Scientist: The target is a Roadblock/LAMTOR2 domain-containing protein from an unclassified Rhizobacter.

Target sequence: MKSEPVARRLNDLMDQPGITGCALVDTDTGLIWLSSGQVPDDRIWEAAVSYWRLHRRQHAEFAGLGPLGAAVMYHERGVLAVLPCCSDPDILMVSLGEHRGVDWLAWQKRVREFGRFVQLHGRS

Starting nanobody, numbered sequentially: DVQLQASGGGSVQAGGSLRLSCVASQNVSDFYSLGWYRQVPGSQRERVALIFIGLTYYAGSVEGRFTISRDNAKNSIYLQMNNLKPEDSAVYYCRAVSRGVYWGQGTQVTVSS

Co-folded model of the target and the binder:
Amino acid sequence: MKSEPVARRLNDLMDQPGITGCALVDTDTGLIWLSSGQVPDDRIWEAAVSYWRLHRRQHAEFAGLGPLGAAVMYHERGVLAVLPCCSDPDILMVSLGEHRGVDWLAWQKRVREFGRFVQLHGRS
Amino acid sequence: DVQLQASGGGSVQAGGSLRLSCVASQNVSDFYSLGWYRQVPGSQRERVALIFIGLTYYAGSVEGRFTISRDNAKNSIYLQMNNLKPEDSAVYYCRAVSRGVYWGQGTQVTVSS
């Protein structure tokens, strides 16, 4: 697979305790480019991106707060995080994890570093 | 500065084929995103086909009919277009992304019924 370095790095991110699954999702189309870990239903990935697209359509209402940097949704049985990852194409990383054991702000930094890795090493 | 030169457009009857080419001024393996977009007058450019991190995407309207490829030895990106339909008529632009976003000048495809 020509995506091997990126897929390997994505799997390495899964060594983070408390993260159970993640996916790189095309913001505009909902296409799942890559995923790692296990989730009950991978339709969760595209569904999560729909929230991000809704916020983007309503950006003017929130303009005074600046750009959206993350959407972290705390559910009864898990946390779903939607984080910018790469541009061109516009890619979000959607992550599923536990309430405790994950520093969600630190996770955002790791996702940005992953996005830079994609831009540097996704060329093969 | 990266330059992309698109060619291969033309007029063809519905059901026909065309192969678009895009020659880059640097090695195409240096780009992490390579694609073809199209635009009809009065509309925004739409993504037709994309190679990203070694994986491919096709718009639903062209899937099964179009194939994106690259040839590193010729510094070229191709779009093979089969079973063309009148709605495929557009200016086709190649695009490559590395440190910046680079566009070809476009090549016209016209499909007559």
């Amino acid at each position: 697979m020509k995506s091997e370095p990126v897929a390997r790095r994505l799997n390495d991110l899964m060594d983070q305790p408390g993260i159970t699954g993640c996916a790189l999702v095309d913001t505009d189309t909902g296409l799942i480019w890559l995923s790692s870990g296990q989730v009950p239903d991978d339709r969760i990935w595209e569904a999560a991106v729909s929230y991000w697209r809704l916020h983007r359509r309503q950006h003017a209402e929130f303009a005074g707060l600046g750009p959206l940097g993350a959407a972290v949704m705390y559910h009864e049985r898990g946390v779903l995080a939607v984080l910018p990852c790469c541009s061109d194409p516009d890619i979000l990383m959607v992550s599923l994890g536990e309430h405790r054991g994950v520093d969600w702000l630190a996770w955002q930094k790791r996702v940005r570093e992953f996005g830079r890795f994609v831009q540097l090493h996704g060329r093969s | 500065d990266v330059q992309l030169q698109a060619s291969g457009g033309g007029s063809v009857q519905a059901g026909g084929s065309l192969r678009l080419s895009c020659v880059a001024s640097q090695n195409v393996s240096d780009f992490y995103s390579l694609g073809w977009y199209r635009q009809v007058p009065g509309s925004q450019r739409e993504r037709v086909a994309l190679i990203f991190i070694g994986l491919t995407y096709y718009a639903g309207s062209v899937e099964g009919r179009f194939t994106i490829s690259r040839d590193n030895a010729k510094n070229s990106i191709y779009l093979q277009m089969n079973n063309l339909k009148p709605e495929d008529s557009a200016v086709y632009y190649c695009r490559a992304v590395s440190r910046g976003v680079y566009w070809g000048q476009g090549t016209q495809v016209t499909v007559s019924s």

The structures and binding outcomes here are all computational predictions, not measurements.

Would ordering T56→V + S98→L give me a better binder than I have now?

Colleague: Yes, a better predicted binder, so both changes carry forward. The starting nanobody has no reliable docked position, whereas this mutant has one. Both changes replace a small hydroxyl side chain with a hydrophobic one. Yet V56 in CDR2 only grazes target W33, and L98 in CDR3 makes no consistent contact, so their contacts don't explain the gain.

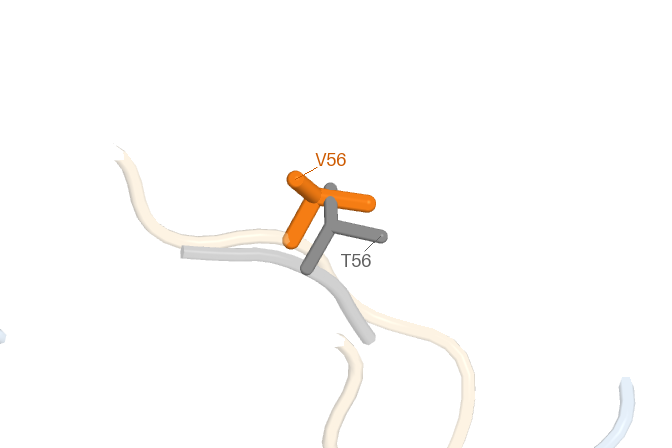
Close-up of T56→V with no target residue near enough to draw; throughout the close-ups, old side chains are gray, new ones orange and target residues blue. Each close-up shows one of several predicted models, with close polar atoms joined by dashes; only those that persist from model to model count as bonds in the text.

Scientist: Does the G54→A + L55→I mutant retain less affinity than the best design so far?

Colleague: Yes, far less is predicted, and it has no dependable pose. In CDR2, G54 had a backbone hydrogen bond with target R123, while L55 lay against target W33 and L34. Alanine restricts the backbone more than glycine, and isoleucine branches closer to it than leucine. Either might disturb the loop.

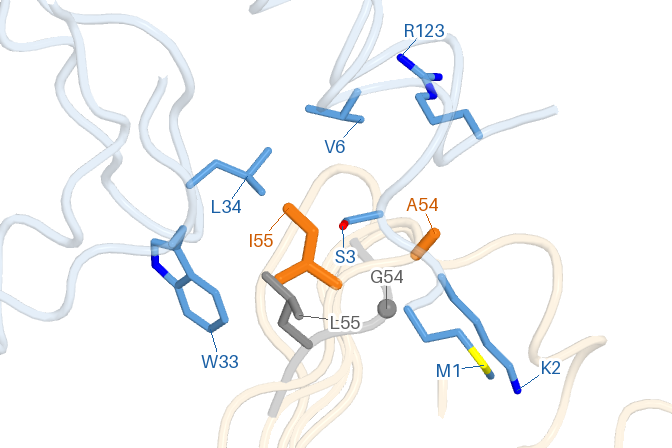
Close-up of G54→A + L55→I with target residues including W33, L34 and R123.

Scientist: Any binding penalty from S29→L + V97→I?

Colleague: Yes, a large predicted penalty, with no convincing placement on the target. S29 in CDR1 only brushed target R123, and V97 in CDR3 rested against target D88. Both replacements are bulkier, so crowding is possible, but I can't assign it to either.

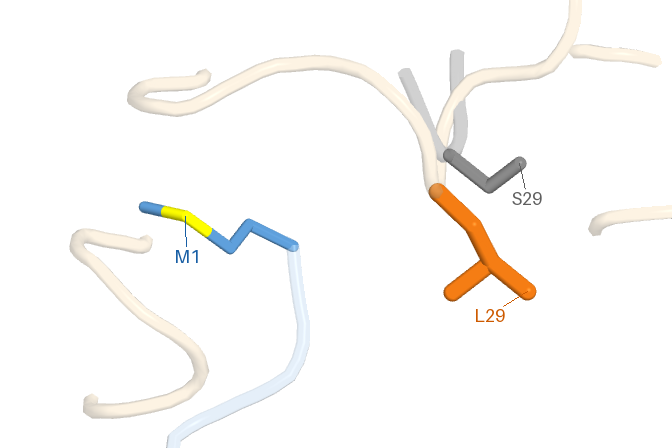
Close-up of S29→L with target M1.

Scientist: What happens to binding if we go with F31→T + Y32→F?

Colleague: Predicted binding gets much weaker, and the pose becomes uncertain. In CDR1, F31 used its backbone to hydrogen-bond with target S124. Y32 bonded to the backbone of target S87 and sat against D88, V118 and Q119. The mutant removes a ring at one position and a hydroxyl at the next, and either could matter.

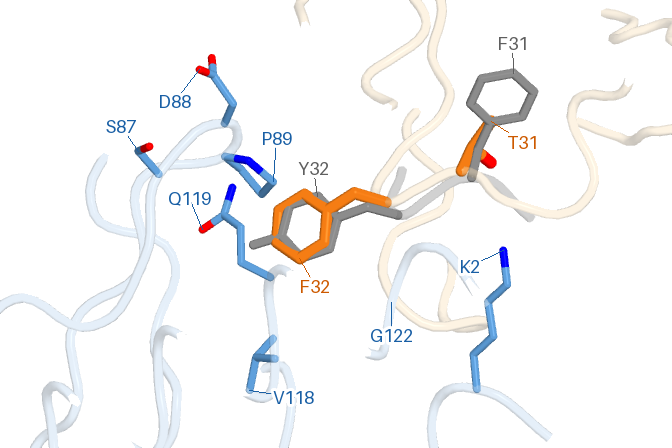
Close-up of F31→T + Y32→F with target residues including S87, D88, V118 and Q119.

Scientist: Does Y32→G + L55→G bring about stronger binding?

Colleague: No, modelled binding weakens sharply, and no trustworthy pose remains. Glycine removes both the binder's ring against target D88, V118 and Q119 and its leucine against target W33 and L34. That probably empties two contact patches while loosening both loops.

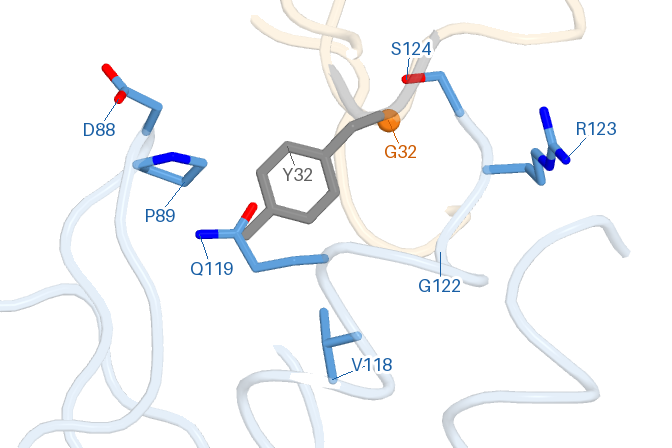
Close-up of Y32→G, overlaid on the earlier pose, with target residues including D88, V118 and Q119.

Scientist: Does the Y57→A mutant bind more tightly or more loosely?

Colleague: Much more tightly in the prediction, making it the best design so far. Y57 in CDR2 touched target T29, L31 and W33, and alanine keeps the last two. Elsewhere, hydrogen bonds appear from binder Y32 to target Q119, binder R70 to target S124, and between the backbones of binder I53 and target R123. My inference is that the large ring kept the nanobody from seating well.

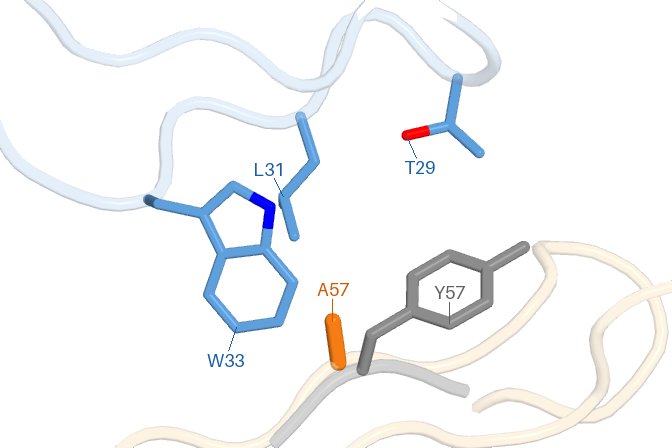
Close-up of Y57→A with target T29, L31 and W33.

Scientist: Would S29→Q + Y32→H give me a better binder?

Colleague: No, a far worse one is predicted, with no reliable docking. Binder S29 had only slight contact with target R123, but Y32 lay against target D88, V118, Q119 and G122 and hydrogen-bonded to S87, Q119 and S124. Histidine's smaller, more polar ring may fill that site poorly, though the longer glutamine could also contribute.

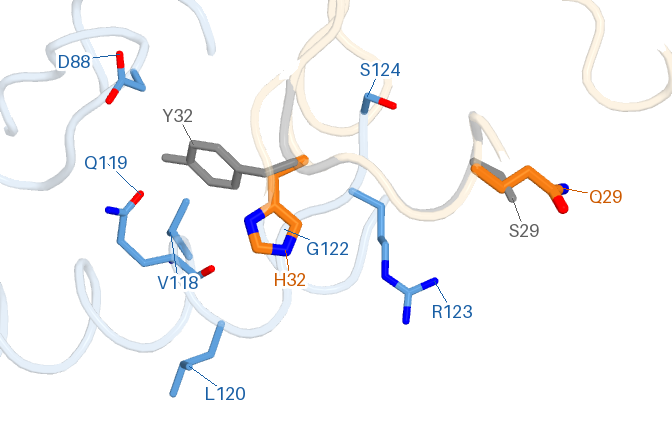
Close-up of S29→Q + Y32→H, overlaid on the earlier pose, with target residues including D88, V118, Q119 and R123.

Scientist: Does I53→L + G54→D retain less affinity than the best design so far?

Colleague: No, it is predicted to hold more, and both changes are kept. These CDR2 positions had backbone bonds to target R123, with I53 also against target V6 and L34. Now L53 nestles against target K2, S3 and V6. D54 touches target M1 and hydrogen-bonds to S3 and to the backbone of K2 and S3. Aspartate is well suited to accepting bonds from exposed backbone amides.

The backbones of binder D30 and F31 also bond to target K2, and binder Y32 reaches target R123. F31 gives up its bonds to target S124, and Y32 its bond to target Q119. Gripping the target's N-terminus seems to outweigh those losses.

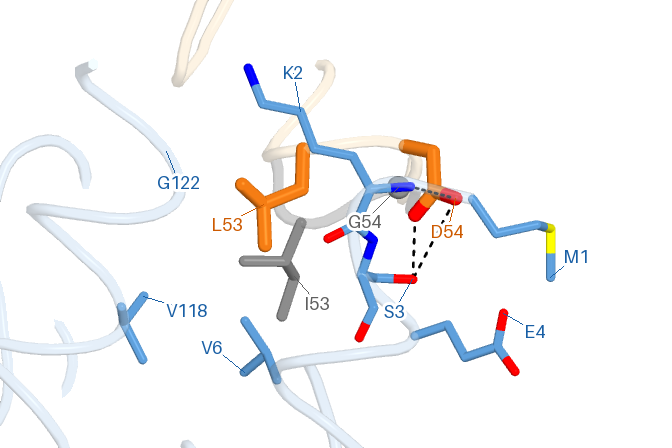
Close-up of I53→L + G54→D with target residues including M1, K2, S3 and V6.

Scientist: Is there a penalty for Y32→F + V97→T?

Colleague: Yes, a predicted penalty. Binder F32 keeps most of tyrosine's neighbours, trading target Q119 for C86 and P89. Binder T97 stays against target D88 and adds a hydrogen bond to its backbone. Those contacts look reasonable and don't explain the decline.

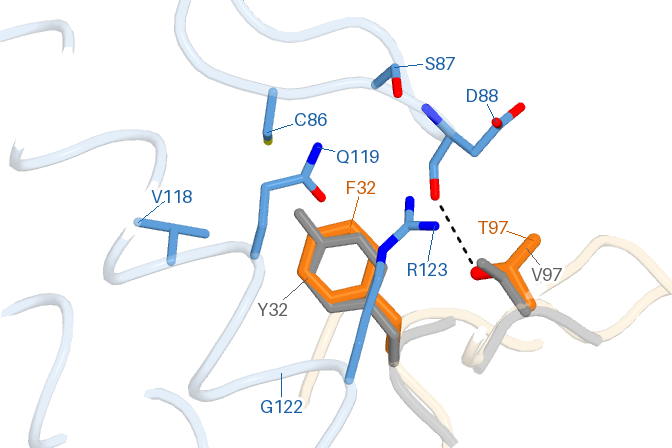
Close-up of Y32→F + V97→T with target residues including C86, D88, V118 and R123.

Scientist: What happens with Y32→F + S33→T?

Colleague: Computed binding gets much weaker. In CDR1, T33 preserves serine's bond to the backbone of target D88 and adds contact with target P89. However, F32 no longer reaches target G122 or R123, and binder D30, F31 and L53 all let go of target K2. The loop may shift as a whole.

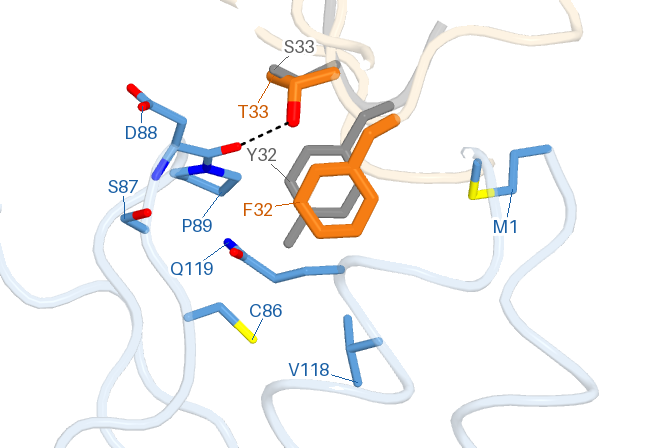
Close-up of Y32→F + S33→T with target residues including D88, P89, V118 and Q119.

Scientist: Does V97→T alone strengthen binding?

Colleague: No, it is predicted to weaken it. Threonine is about valine's size and still rests on target D88, this time without a hydrogen bond. Binder L53 and D54 gain contacts with target M1, but the CDR1 bonds to target K2 disappear, as does binder Y32's contact with target R123. A nonpolar side chain may support this arrangement better.

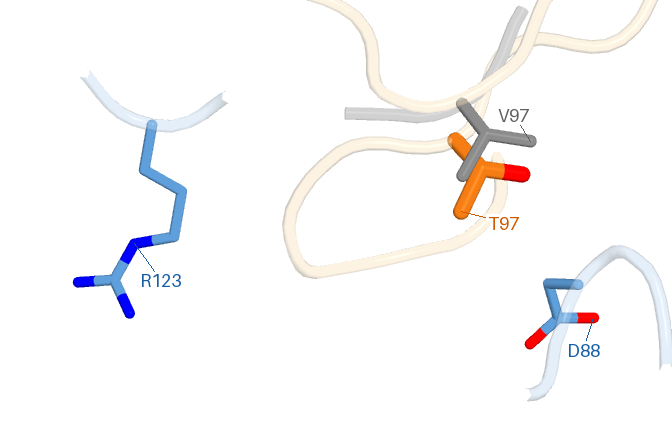
Close-up of V97→T with target D88 and R123.

Scientist: Is binding tighter or looser with Y32→F + D54→G?

Colleague: Far looser, as modelled. Binder F32 loses target Q119 and picks up M1, including a backbone bond. Binder G54 only skims target M1, leaving none of aspartate's bonds to K2 and S3. Binder D30, F31 and L53 lose target K2 too. The weakened N-terminal grip is a plausible cause, but both changes may contribute.

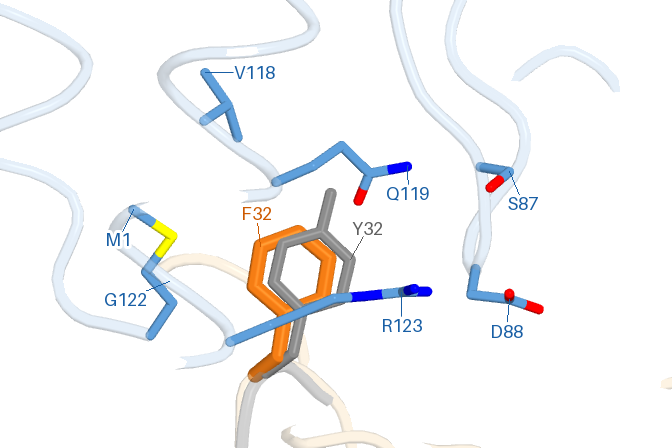
Close-up of Y32→F with target residues including M1, D88, V118 and R123.

Scientist: Would ordering Y32→I + R95→Y get me a better binder?

Colleague: No, the prediction is a far worse binder. Of tyrosine's target partners, I32 keeps only Q119. R95 in CDR3 formed a salt bridge with target D88, which uncharged Y95 cannot replace; it just grazes target P89. Binder S33 also loses its bond to target D88, and the CDR1 bonds to target K2 go. Both shape and charge pairing appear to suffer.

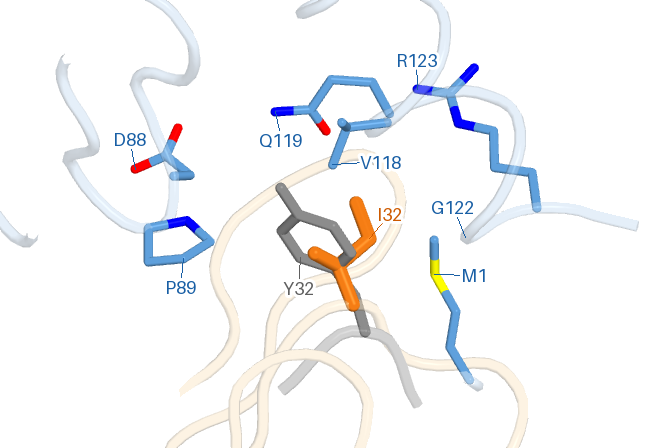
Close-up of Y32→I with target residues including D88, V118, Q119 and R123.

Scientist: Does Y32→F by itself retain less affinity?

Colleague: Yes, far less predicted affinity. The ring stays against target D88, V118 and Q119 but loses G122 and R123. Binder D30, F31 and L53 release target K2, and new contacts with target M1 evidently don't compensate. This isolates the hydroxyl as important, although Y32 shows no hydrogen bond to the target in the best design so far. It may help position CDR1. Oddly, the drop is milder when V97→T accompanies it, so these effects don't simply add.

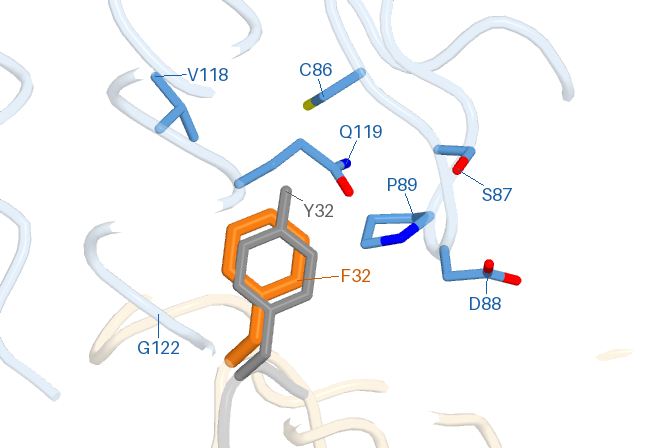
Close-up of Y32→F with target residues including D88, V118, Q119 and G122.

Scientist: Any penalty from F52→M + L55→F?

Colleague: Yes, a heavy one is expected, and no credible pose emerges. In CDR2, F52 lay against target W33, P89 and I91, and L55 against target S3, W33 and L34. Both positions stay hydrophobic, but one loses a rigid ring and the other gains one. That suggests this patch needs particular shapes.

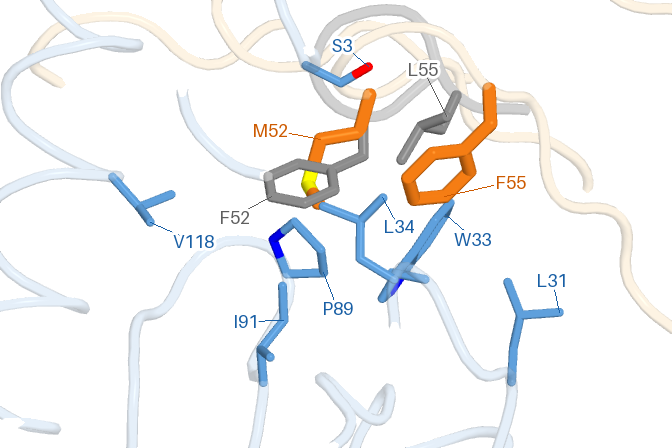
Close-up of F52→M + L55→F, overlaid on the earlier pose, with target residues including W33, L34, P89 and I91.

Scientist: What happens if we go with L53→Y + V97→L?

Colleague: Predicted binding falls steeply. Binder Y53 keeps leucine's contacts with target K2, S3 and V6, adds M1 and H121, and bonds to the backbone of V118. Binder L97 still touches target D88. But CDR1 loses its bonds to target K2, and binder Y32 swaps packing on target D88 for a bond to its backbone. The larger side chains may gain local contacts by displacing their neighbours.

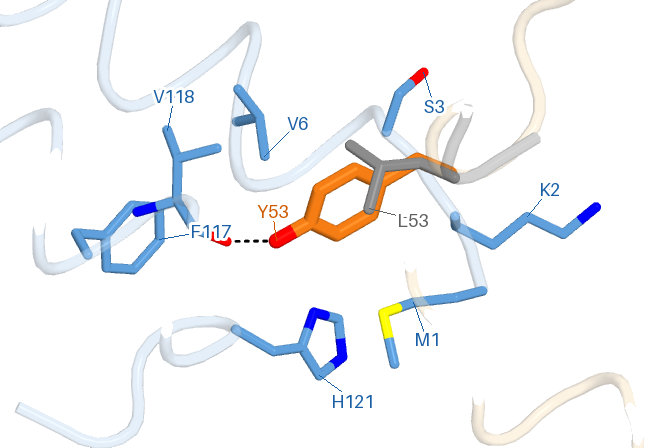
Close-up of L53→Y with target residues including K2, S3, V6, V118 and H121.

Scientist: Does D54→Q bring about stronger binding?

Colleague: No, predicted binding is far weaker, and the docking becomes unreliable. Binder D54 hydrogen-bonded with target K2 and S3. Glutamine can form hydrogen bonds too, but it is longer and uncharged, so aspartate's short reach, its negative charge, or both probably matter.

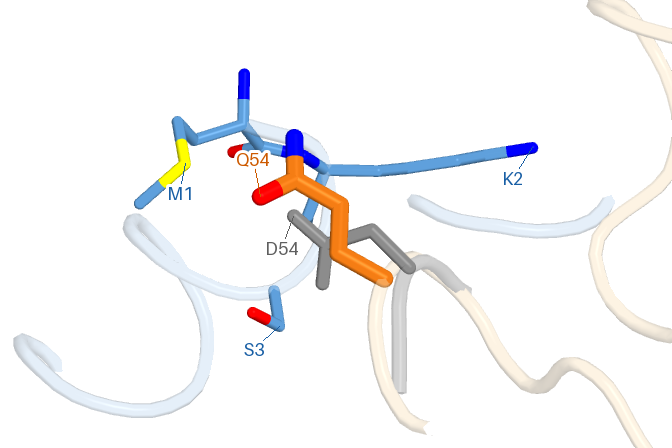
Close-up of D54→Q, overlaid on the earlier pose, with target M1, K2 and S3.

Scientist: Which design is best overall?

Colleague: The one carrying I53→L + G54→D + T56→V + Y57→A + S98→L. It is predicted to bind far better than the starting nanobody, with a confidently modelled interface.

Its sequence: DVQLQASGGGSVQAGGSLRLSCVASQNVSDFYSLGWYRQVPGSQRERVALIFLDLVAYAGSVEGRFTISRDNAKNSIYLQMNNLKPEDSAVYYCRAVLRGVYWGQGTQVTVSS

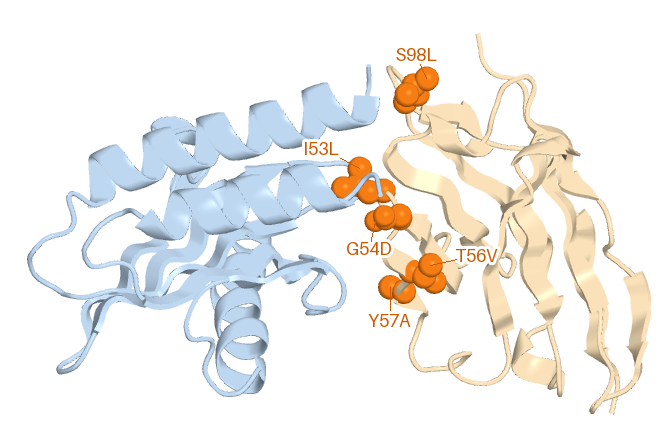
The final complex, with the target pale blue, the binder pale orange and side chains that differ from the start as orange spheres.

Scientist: So what does this target want from a binder?

Colleague: The predictions favor hydrophobic CDR2 side chains around target W33: L50, F52 and L55, with a small alanine at 57. At the target's N-terminus, they favor binder L53 for packing and a short, acidic D54 for hydrogen bonds, supported by the backbones of binder D30 and F31.

They also favor binder Y32, hydroxyl included, between target D88 and the helix bearing V118 to R123. Target D88 takes a salt bridge from binder R95, a backbone bond from binder S33 and packing from binder V97. Framework R47 pairs with target D26, and binder L98 rests on target R123. Several of these positions were never changed alone, so their roles are inferred from contacts.

In the binder, the predictions argue against tyrosine at 57, phenylalanine at 32, glutamine at 54 and threonine at 97. Extra bulk at 53, 55 or 97 also fares badly, though only in paired changes. Above all, they disfavor gaining a local contact at the cost of the hold on target K2.